The anti-sigma factor antagonist, a bacterial protein, offers a binder a chemically mixed surface. On a mostly helical site, leucine and phenylalanine side chains lie among arginines, glutamines and small polar residues. A nanobody has to cover the greasy parts without stranding the polar groups away from water or a hydrogen-bonding partner.

Target sequence: MQVQLEAYGHWQVIRVSGQIDSKTVGELRDFIDTELKPSQPVALELTDVPFMSSAGLRTLLTLQRKTQDMGVDLVLIGVADDIADTMKVTGFYQFFTVYDSLQAIPGA

Starting nanobody: QWQLVESGGGLVQAGGSLRLSCTASGFTFSNYYMGWYRQTAGNEREWVAFINPYGNTAYADSVKGRFTISRDNAKNTVYLQMNSLKPEDTAVYYCATTRMTDDRIEIYWGQGTPVTVSS

Modelled complex:
């Protein structure tokens, strides 16, 4: 799993590639804890993430809490159908704004 | 042991109102998403409303504008205010929460509270 920070307009983009599971999720958690810039909205780019475990989903909820505490928007980009289905069954999907691509973000 | 206990169901005429309550124990209520689901005879449970730890809410399209979910973290209680009730709202209503471990997702349910809306 690889994770990096990119810019897209005012958005800070967390780009993740590869599986997010119990073996890899620690890298993403550490990145969120240390690399996020205050006062900028966050886009989590997941287009290259084919699978996310329950540990990964918990990390999404933690990221949502962090961005809400910061007073900034959070959007998810390119969520795979299987991941979205799991999020819908648990009710978590309804608390996220999801776009197919960064270009689909309104006013970006 | 995680427990959820619903109350407040009953018989009401169409256009009427009911308020459901769900009291939680055995976990740190304020840290968890809470939800209401409902089930009609012969059908799967469907989600109705969710509320996160920060008070943000989401609703199924069929209930938007009529139902309001809220929580009182001091009382470990989540509420569903149901207004402008219709016969199609007749169901058993379940309170739920989700526990996510590294290995799996577990949904905890209450026993349910029946709601009947007569025409």
């Amino acid at each position: 799993m690889q994770v990096q920070l990119e810019a897209y307009g005012h958005w800070q983009v967390i780009r993740v590639s590869g599986q997010i599971d119990s073996k890899t999720v620690g890298e993403l958690r550490d990145f969120i804890d240390t690399e996020l810039k205050p006062s900028q909205p966050v886009a989590l780019e997941l287009t290259d993430v084919p699978f996310m475990s329950s540990a990964g989903l918990r990390t999404l909820l933690t990221l949502q809490r962090k961005t809400q505490d910061m007073g900034v928007d959070l959007v998810l980009i390119g969520v795979a159908d299987d991941i979205a289905d799991t999020m819908k069954v648990t009710g978590f999907y309804q608390f996220f704004t999801v776009y197919d691509s960064l270009q689909a973000i309104p006013g970006a | 042991q995680w427990q959820l206990v619903e109350s407040g169901g009953g018989l009401v005429q169409a256009g009427g109102s009911l308020r459901l309550s769900c009291t939680a124990s055995g976990f740190t209520f304020s840290n968890y998403y809470m939800g209401w689901y409902r089930q009609t005879a012969g059908n799967e449970r469907e989600w109705v409303a969710f509320i996160n730890p920060y008070g943000n809410t989401a609703y199924a399209d069929s209930v938007k504008g009529r139902f309001t979910i809220s929580r009182d973290n001091a009382k470990n209680t989540v509420y569903l205010q149901m207004n402008s009730l219709k016969p199609e709202d007749t169901a058993v209503y379940y309170c739920a929460t989700t526990r996510m471990t590294d290995d799996r997702i577990e949904i905890y349910w209450g026993q349910g509270t029946p709601v009947t809306v007569s025409s």

Every structure here is predicted, and every binding outcome is computed from it rather than measured. Numbering runs sequentially along each chain, not by an antibody scheme. Each design adds one nanobody mutation to the reference, the best design so far, and the mutation is carried forward only if it improves on that reference.

We begin in CDR2 with F50Y. The original phenylalanine rests against target G91 and F95. The mutation is predicted to diminish binding sharply, and no reliable complex emerges. Tyrosine adds only a hydroxyl, so the ring tip may lie where a polar group finds neither room nor a partner.

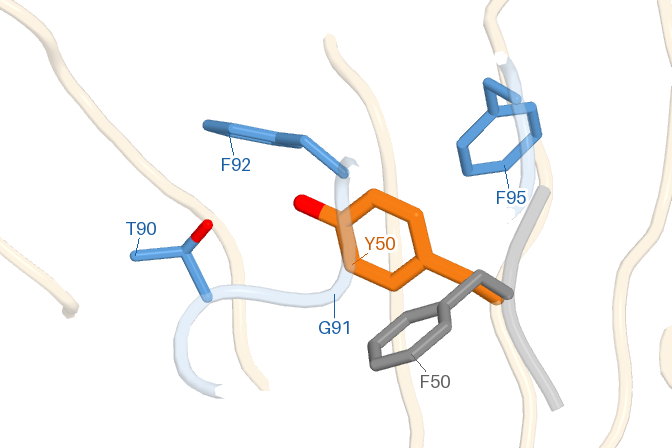
F50Y beside target T90, G91, F92 and F95, with the old side chain gray, the new one orange and target residues blue. Here and below, any dashes link polar atoms that lie close in one sampled model; the text counts only contacts that most of the models share.

R104P alters a CDR3 residue that forms a backbone hydrogen bond with target S54. Predicted binding is greatly diminished, and the nanobody cannot be placed with confidence. Proline has no amide hydrogen and restricts the main chain, either of which could upset this part of the loop.

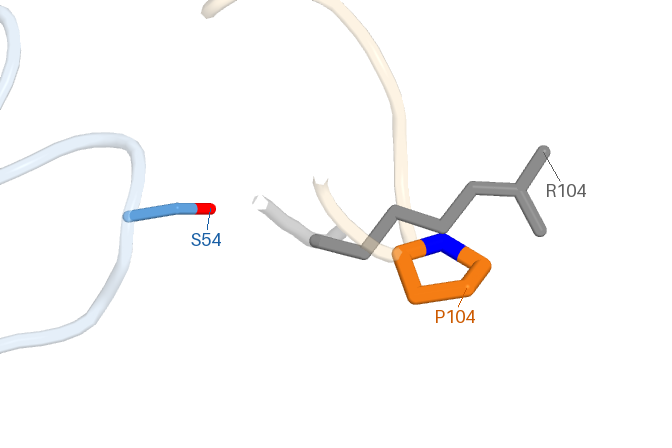
R104P near target S54, with the variant laid onto the reference pose.

In CDR1, Y33V replaces a tyrosine that contacts target L61, F92 and F95 and hydrogen-bonds to Q64. Predicted binding is about the same, so tyrosine stays. Valine touches target G91, F92 and F95, and contacts shift elsewhere: nanobody Y54 reaches target L61, for example, while nanobody T101 loses its backbone bond to target S54. Gains and losses seem to cancel.

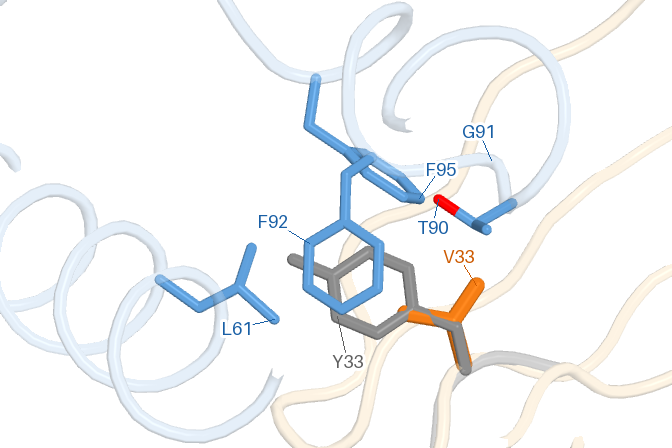
Y33V among target L61, T90, G91, F92 and F95, with the old binder laid onto the new pose.

N52S shortens a CDR2 asparagine that lies against target F95. This design is predicted to diminish binding severely. It yields no dependable pose, so we can only suppose that serine supports the contact, or the shape of the loop, less well.

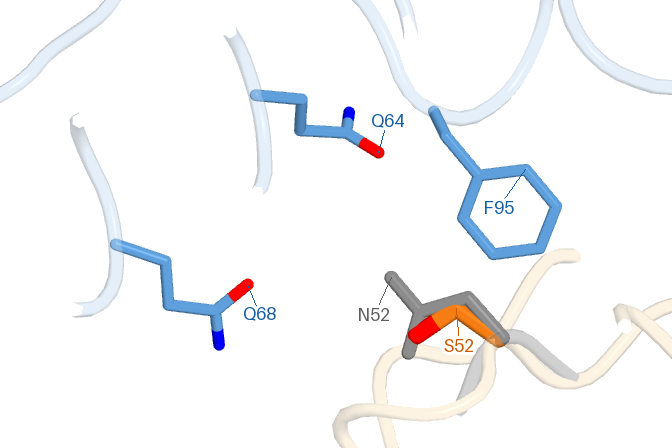
N52S near target Q64, Q68 and F95, with the variant superposed on the reference pose.

D102V removes a charge from CDR3. The aspartate forms a salt bridge with target R58, touches A55 and makes a backbone hydrogen bond with S54. Binding is predicted to diminish steeply, and the bound arrangement becomes uncertain. A likely cause is that valine offers the arginine no countercharge.

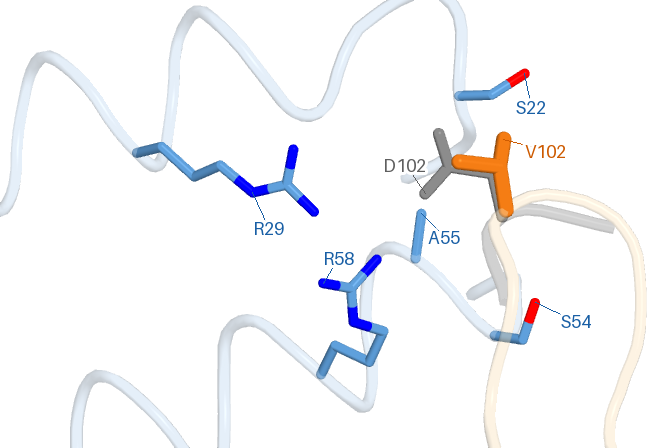
D102V overlaid on the reference pose, with target S22, R29, S54, A55 and R58.

I107K changes a CDR3 isoleucine that only grazes target V89. The prediction is for greatly diminished binding, with no trustworthy complex. So slight a contact does not explain the loss, though lysine might disturb the loop's own packing.

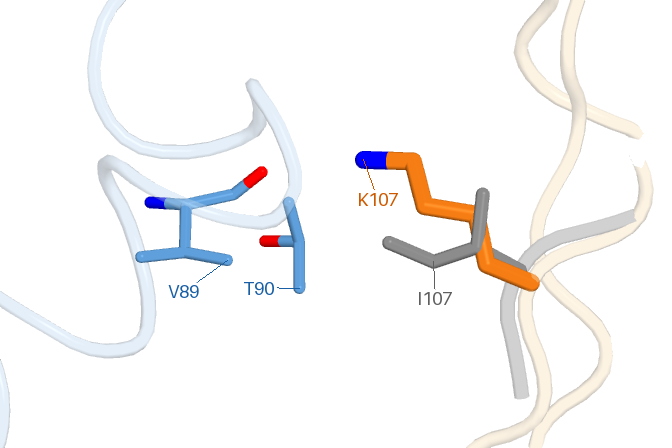
I107K beside target V89 and T90, with the variant laid onto the reference pose.

D102H puts an imidazole in place of the aspartate paired with target R58. It is predicted to diminish binding heavily and leaves the pose unresolved. Histidine is polar but, like valine, lacks a negative charge, which strengthens the inference that the salt bridge matters.

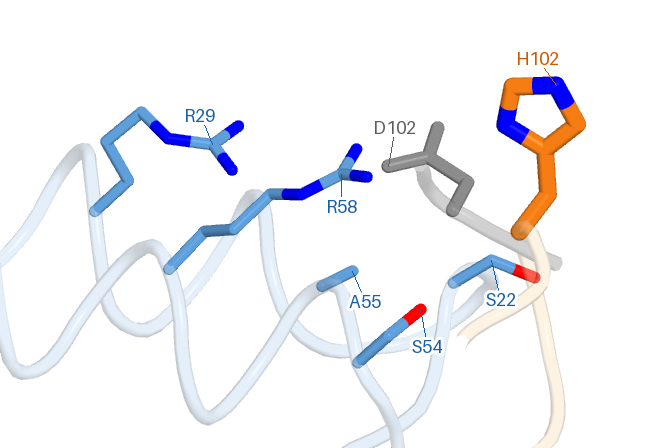
D102H with target S22, R29, S54, A55 and R58.

Y54F takes the hydroxyl off a CDR2 ring lying against target R65 and Q68. This mutation is predicted to boost binding, and the design becomes the reference. Phenylalanine keeps both contacts and adds target Q64. Arginine and glutamine carry methylene groups beneath their polar tips, and a plain ring may settle on these at a lower cost in shed water.

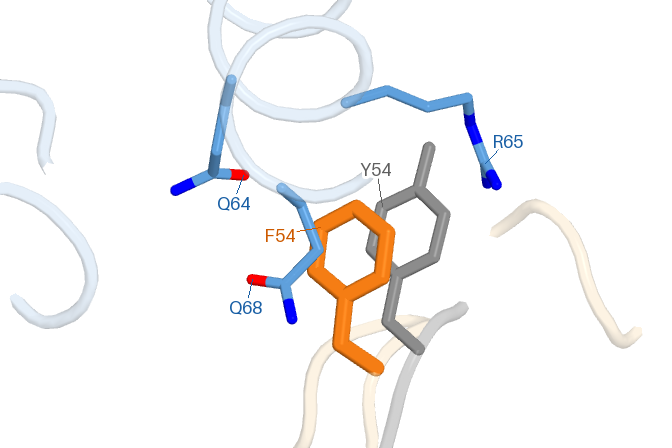
Y54F against target Q64, R65 and Q68.

Y33L revisits the CDR1 tyrosine that touches target L61, F92 and F95 and bonds to Q64. Predicted binding gets a boost, so Y33L joins Y54F in the reference. Leucine contacts target G91, F92 and F95, and nanobody F50 gains target Q94. The hydrogen bond appears dispensable. Valine reaches the same residues without a net benefit, so leucine's extra length probably fills the space better.

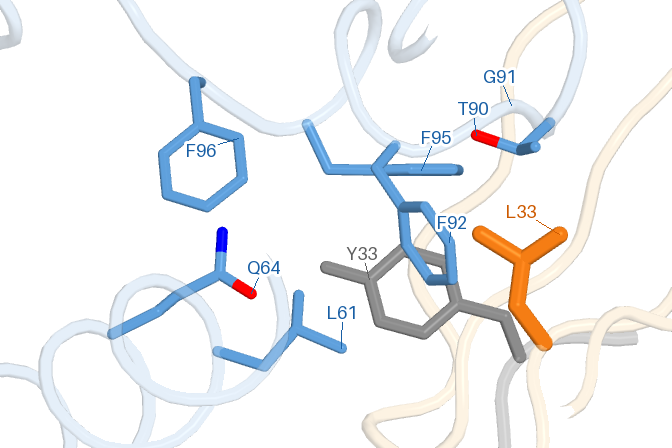
Y33L among target L61, Q64, T90, G91, F92, F95 and F96.

T101N exchanges a CDR3 threonine that has a backbone hydrogen bond to target S54. The exchange is predicted to diminish binding and is dropped. Asparagine loses the bond and merely brushes S54. Threonine's branched side chain may help hold the main chain in a bonding geometry.

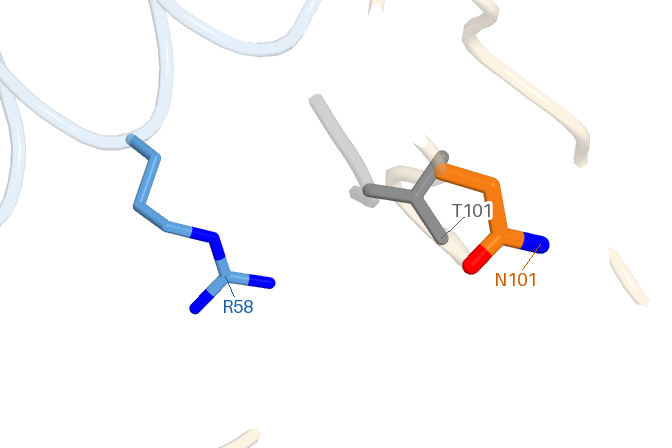
T101N near target R58.

M100L concerns a CDR3 methionine that, in the current reference, lies against target L57, R58 and F92, with a backbone hydrogen bond to R58. A large boost in binding is predicted, and the reference takes on M100L. Leucine keeps all these interactions and also reaches target L61, which methionine touches in the starting design but no longer does here. Being branched and less flexible, leucine plausibly fits this hydrophobic patch more snugly and gives up less freedom on binding.

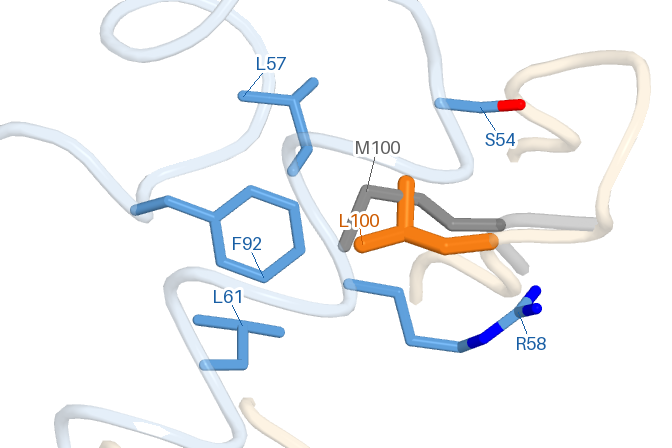
M100L among target S54, L57, R58, L61 and F92.

P53D places an acid in CDR2, where proline makes only glancing contact with target R65. Predicted binding hardly moves, and proline is retained. Aspartate does form a salt bridge with R65, but this ion pair may only repay the cost of taking water from its charges.

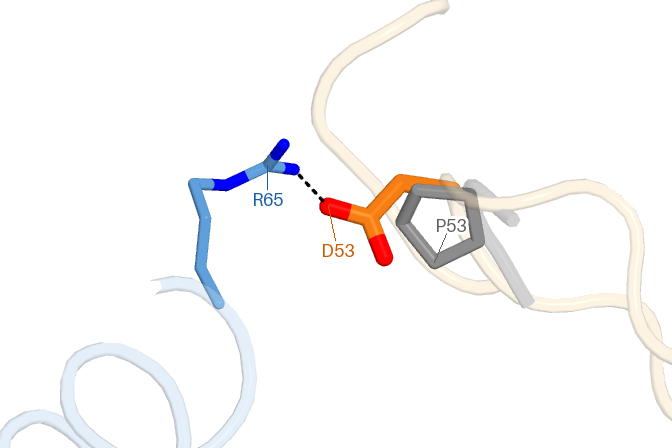
P53D beside target R65.

N56K lengthens and charges a CDR2 residue that leans on target F95. The design leaves predicted binding essentially level and is not adopted. Lysine also touches F95, presumably with its hydrocarbon stem while its charge stays in water.

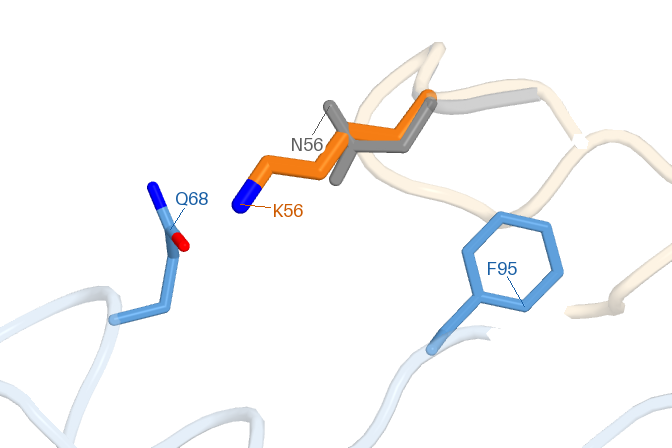
N56K near target Q68 and F95.

I105Y brings an aromatic ring into CDR3. The isoleucine, next to target T90 at the start, now sits against target S54 and L57. Tyrosine is predicted to diminish binding greatly. It contacts target T86 and T90 instead, which suggests that the ring cannot fit where isoleucine does and gives up that packing.

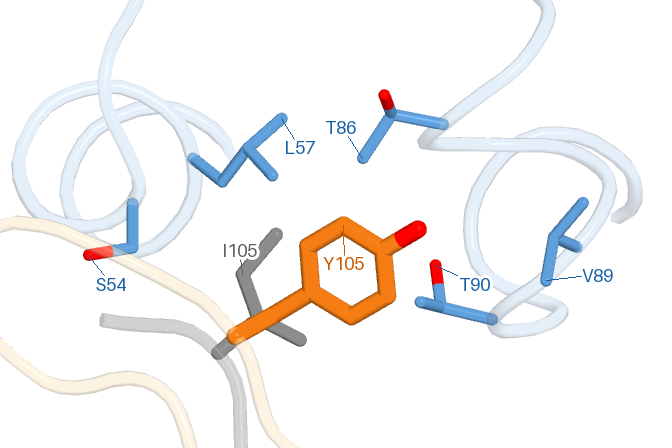
I105Y with target S54, L57, T86, V89 and T90.

L33F replaces the CDR1 leucine that contacts target G91, F92 and F95. Predicted binding diminishes sharply. Phenylalanine keeps F92 and F95 but loses G91, and nanobody F50 comes away from target T90. Taken with tyrosine and valine, this points to shape over simple hydrophobicity: rings seem too bulky here, and valine a little short.

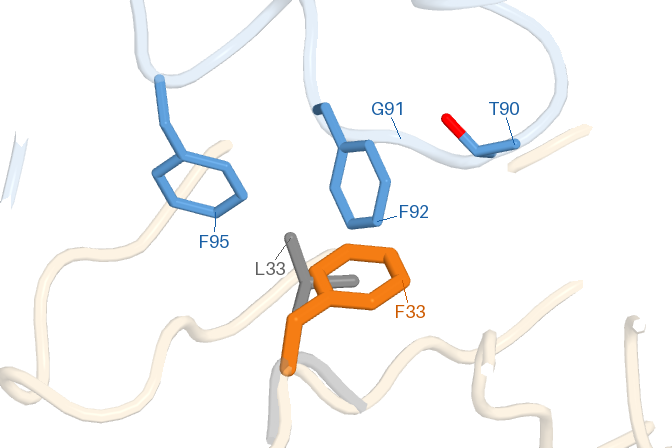
L33F among target T90, G91, F92 and F95.

R104Q removes the charge from the CDR3 residue whose backbone bonds to target S54. There is no appreciable change in predicted binding, and arginine stays. Glutamine preserves the bond. Set beside the proline result, this implies that the main chain matters more here than the charge.

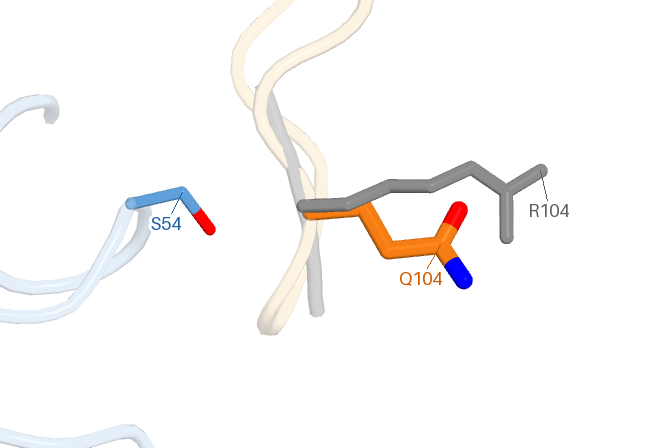
R104Q next to target S54.

N52S is now applied to the reference carrying Y33L/Y54F/M100L, where the asparagine still rests on target F95. Once again it is predicted to diminish binding severely. This time there is a pose to inspect: serine still touches F95, but nanobody F50 loses target T90 and nanobody L100 loses target L61. Asparagine may therefore help seat the nanobody as a whole.

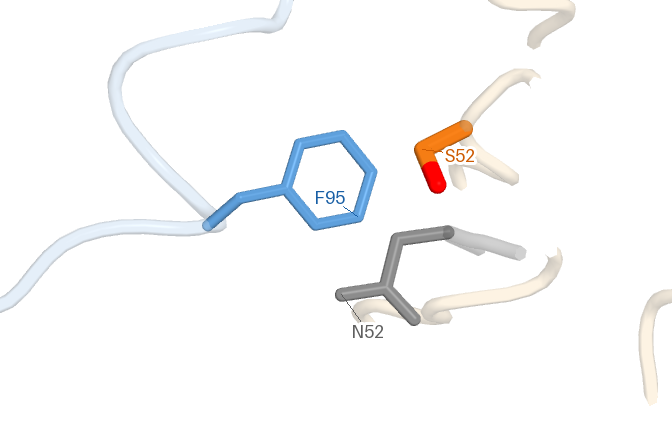
N52S beside target F95.

T98Y enlarges a CDR3 threonine tucked against target T90 and F92. Strongly diminished binding is the prediction, with no credible pose, and the reference stands. The space probably cannot hold a tyrosine ring.

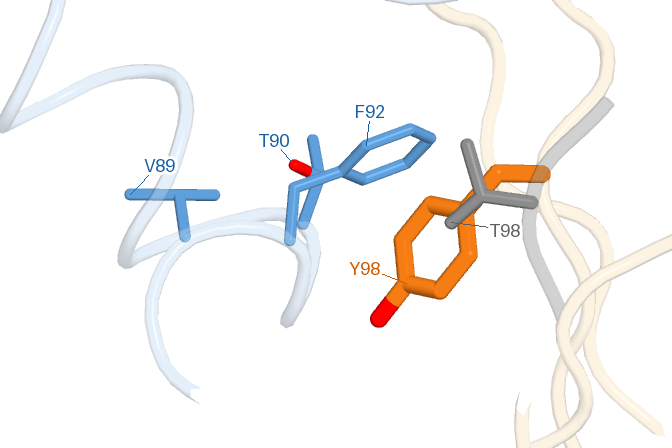
T98Y near target V89, T90 and F92.

The best design overall is Y33L/Y54F/M100L. Together these mutations are predicted to boost binding greatly over the start, and the interface is modelled with confidence.

Final nanobody: QWQLVESGGGLVQAGGSLRLSCTASGFTFSNYLMGWYRQTAGNEREWVAFINPFGNTAYADSVKGRFTISRDNAKNTVYLQMNSLKPEDTAVYYCATTRLTDDRIEIYWGQGTPVTVSS

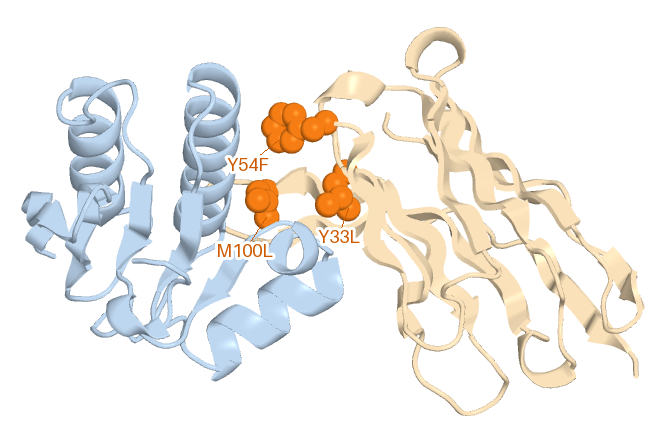
The final complex, with the target pale blue, the nanobody pale orange and the Y33L/Y54F/M100L side chains as orange spheres.

For this target, the predictions favor closely fitted hydrophobic side chains over the patch formed by its L57, L61, G91, F92 and F95. On the nanobody, that means leucine at 33 and 100, phenylalanine at 50 and isoleucine at 105, supported by a compact threonine at 98 and asparagine at 52. Phenylalanine at 54 covers target Q64, R65 and Q68. The framework also makes contacts, untested here, with W47 against target Q94 and Y37 hydrogen-bonded to the backbone of target V89.

Around target S54 and R58, the predictions favor a polar anchor: aspartate at nanobody position 102 for the salt bridge, threonine at 101, and a residue at 104, such as arginine or glutamine, that preserves the backbone hydrogen bond. An acid at 53 or a lysine at 56 is tolerated but brings no predicted gain. The nanobody changes to avoid are rings at 33, 98 and 105, a hydroxyl on the ring at 50, serine at 52, asparagine at 101, loss of the charge at 102, proline at 104 and lysine at 107.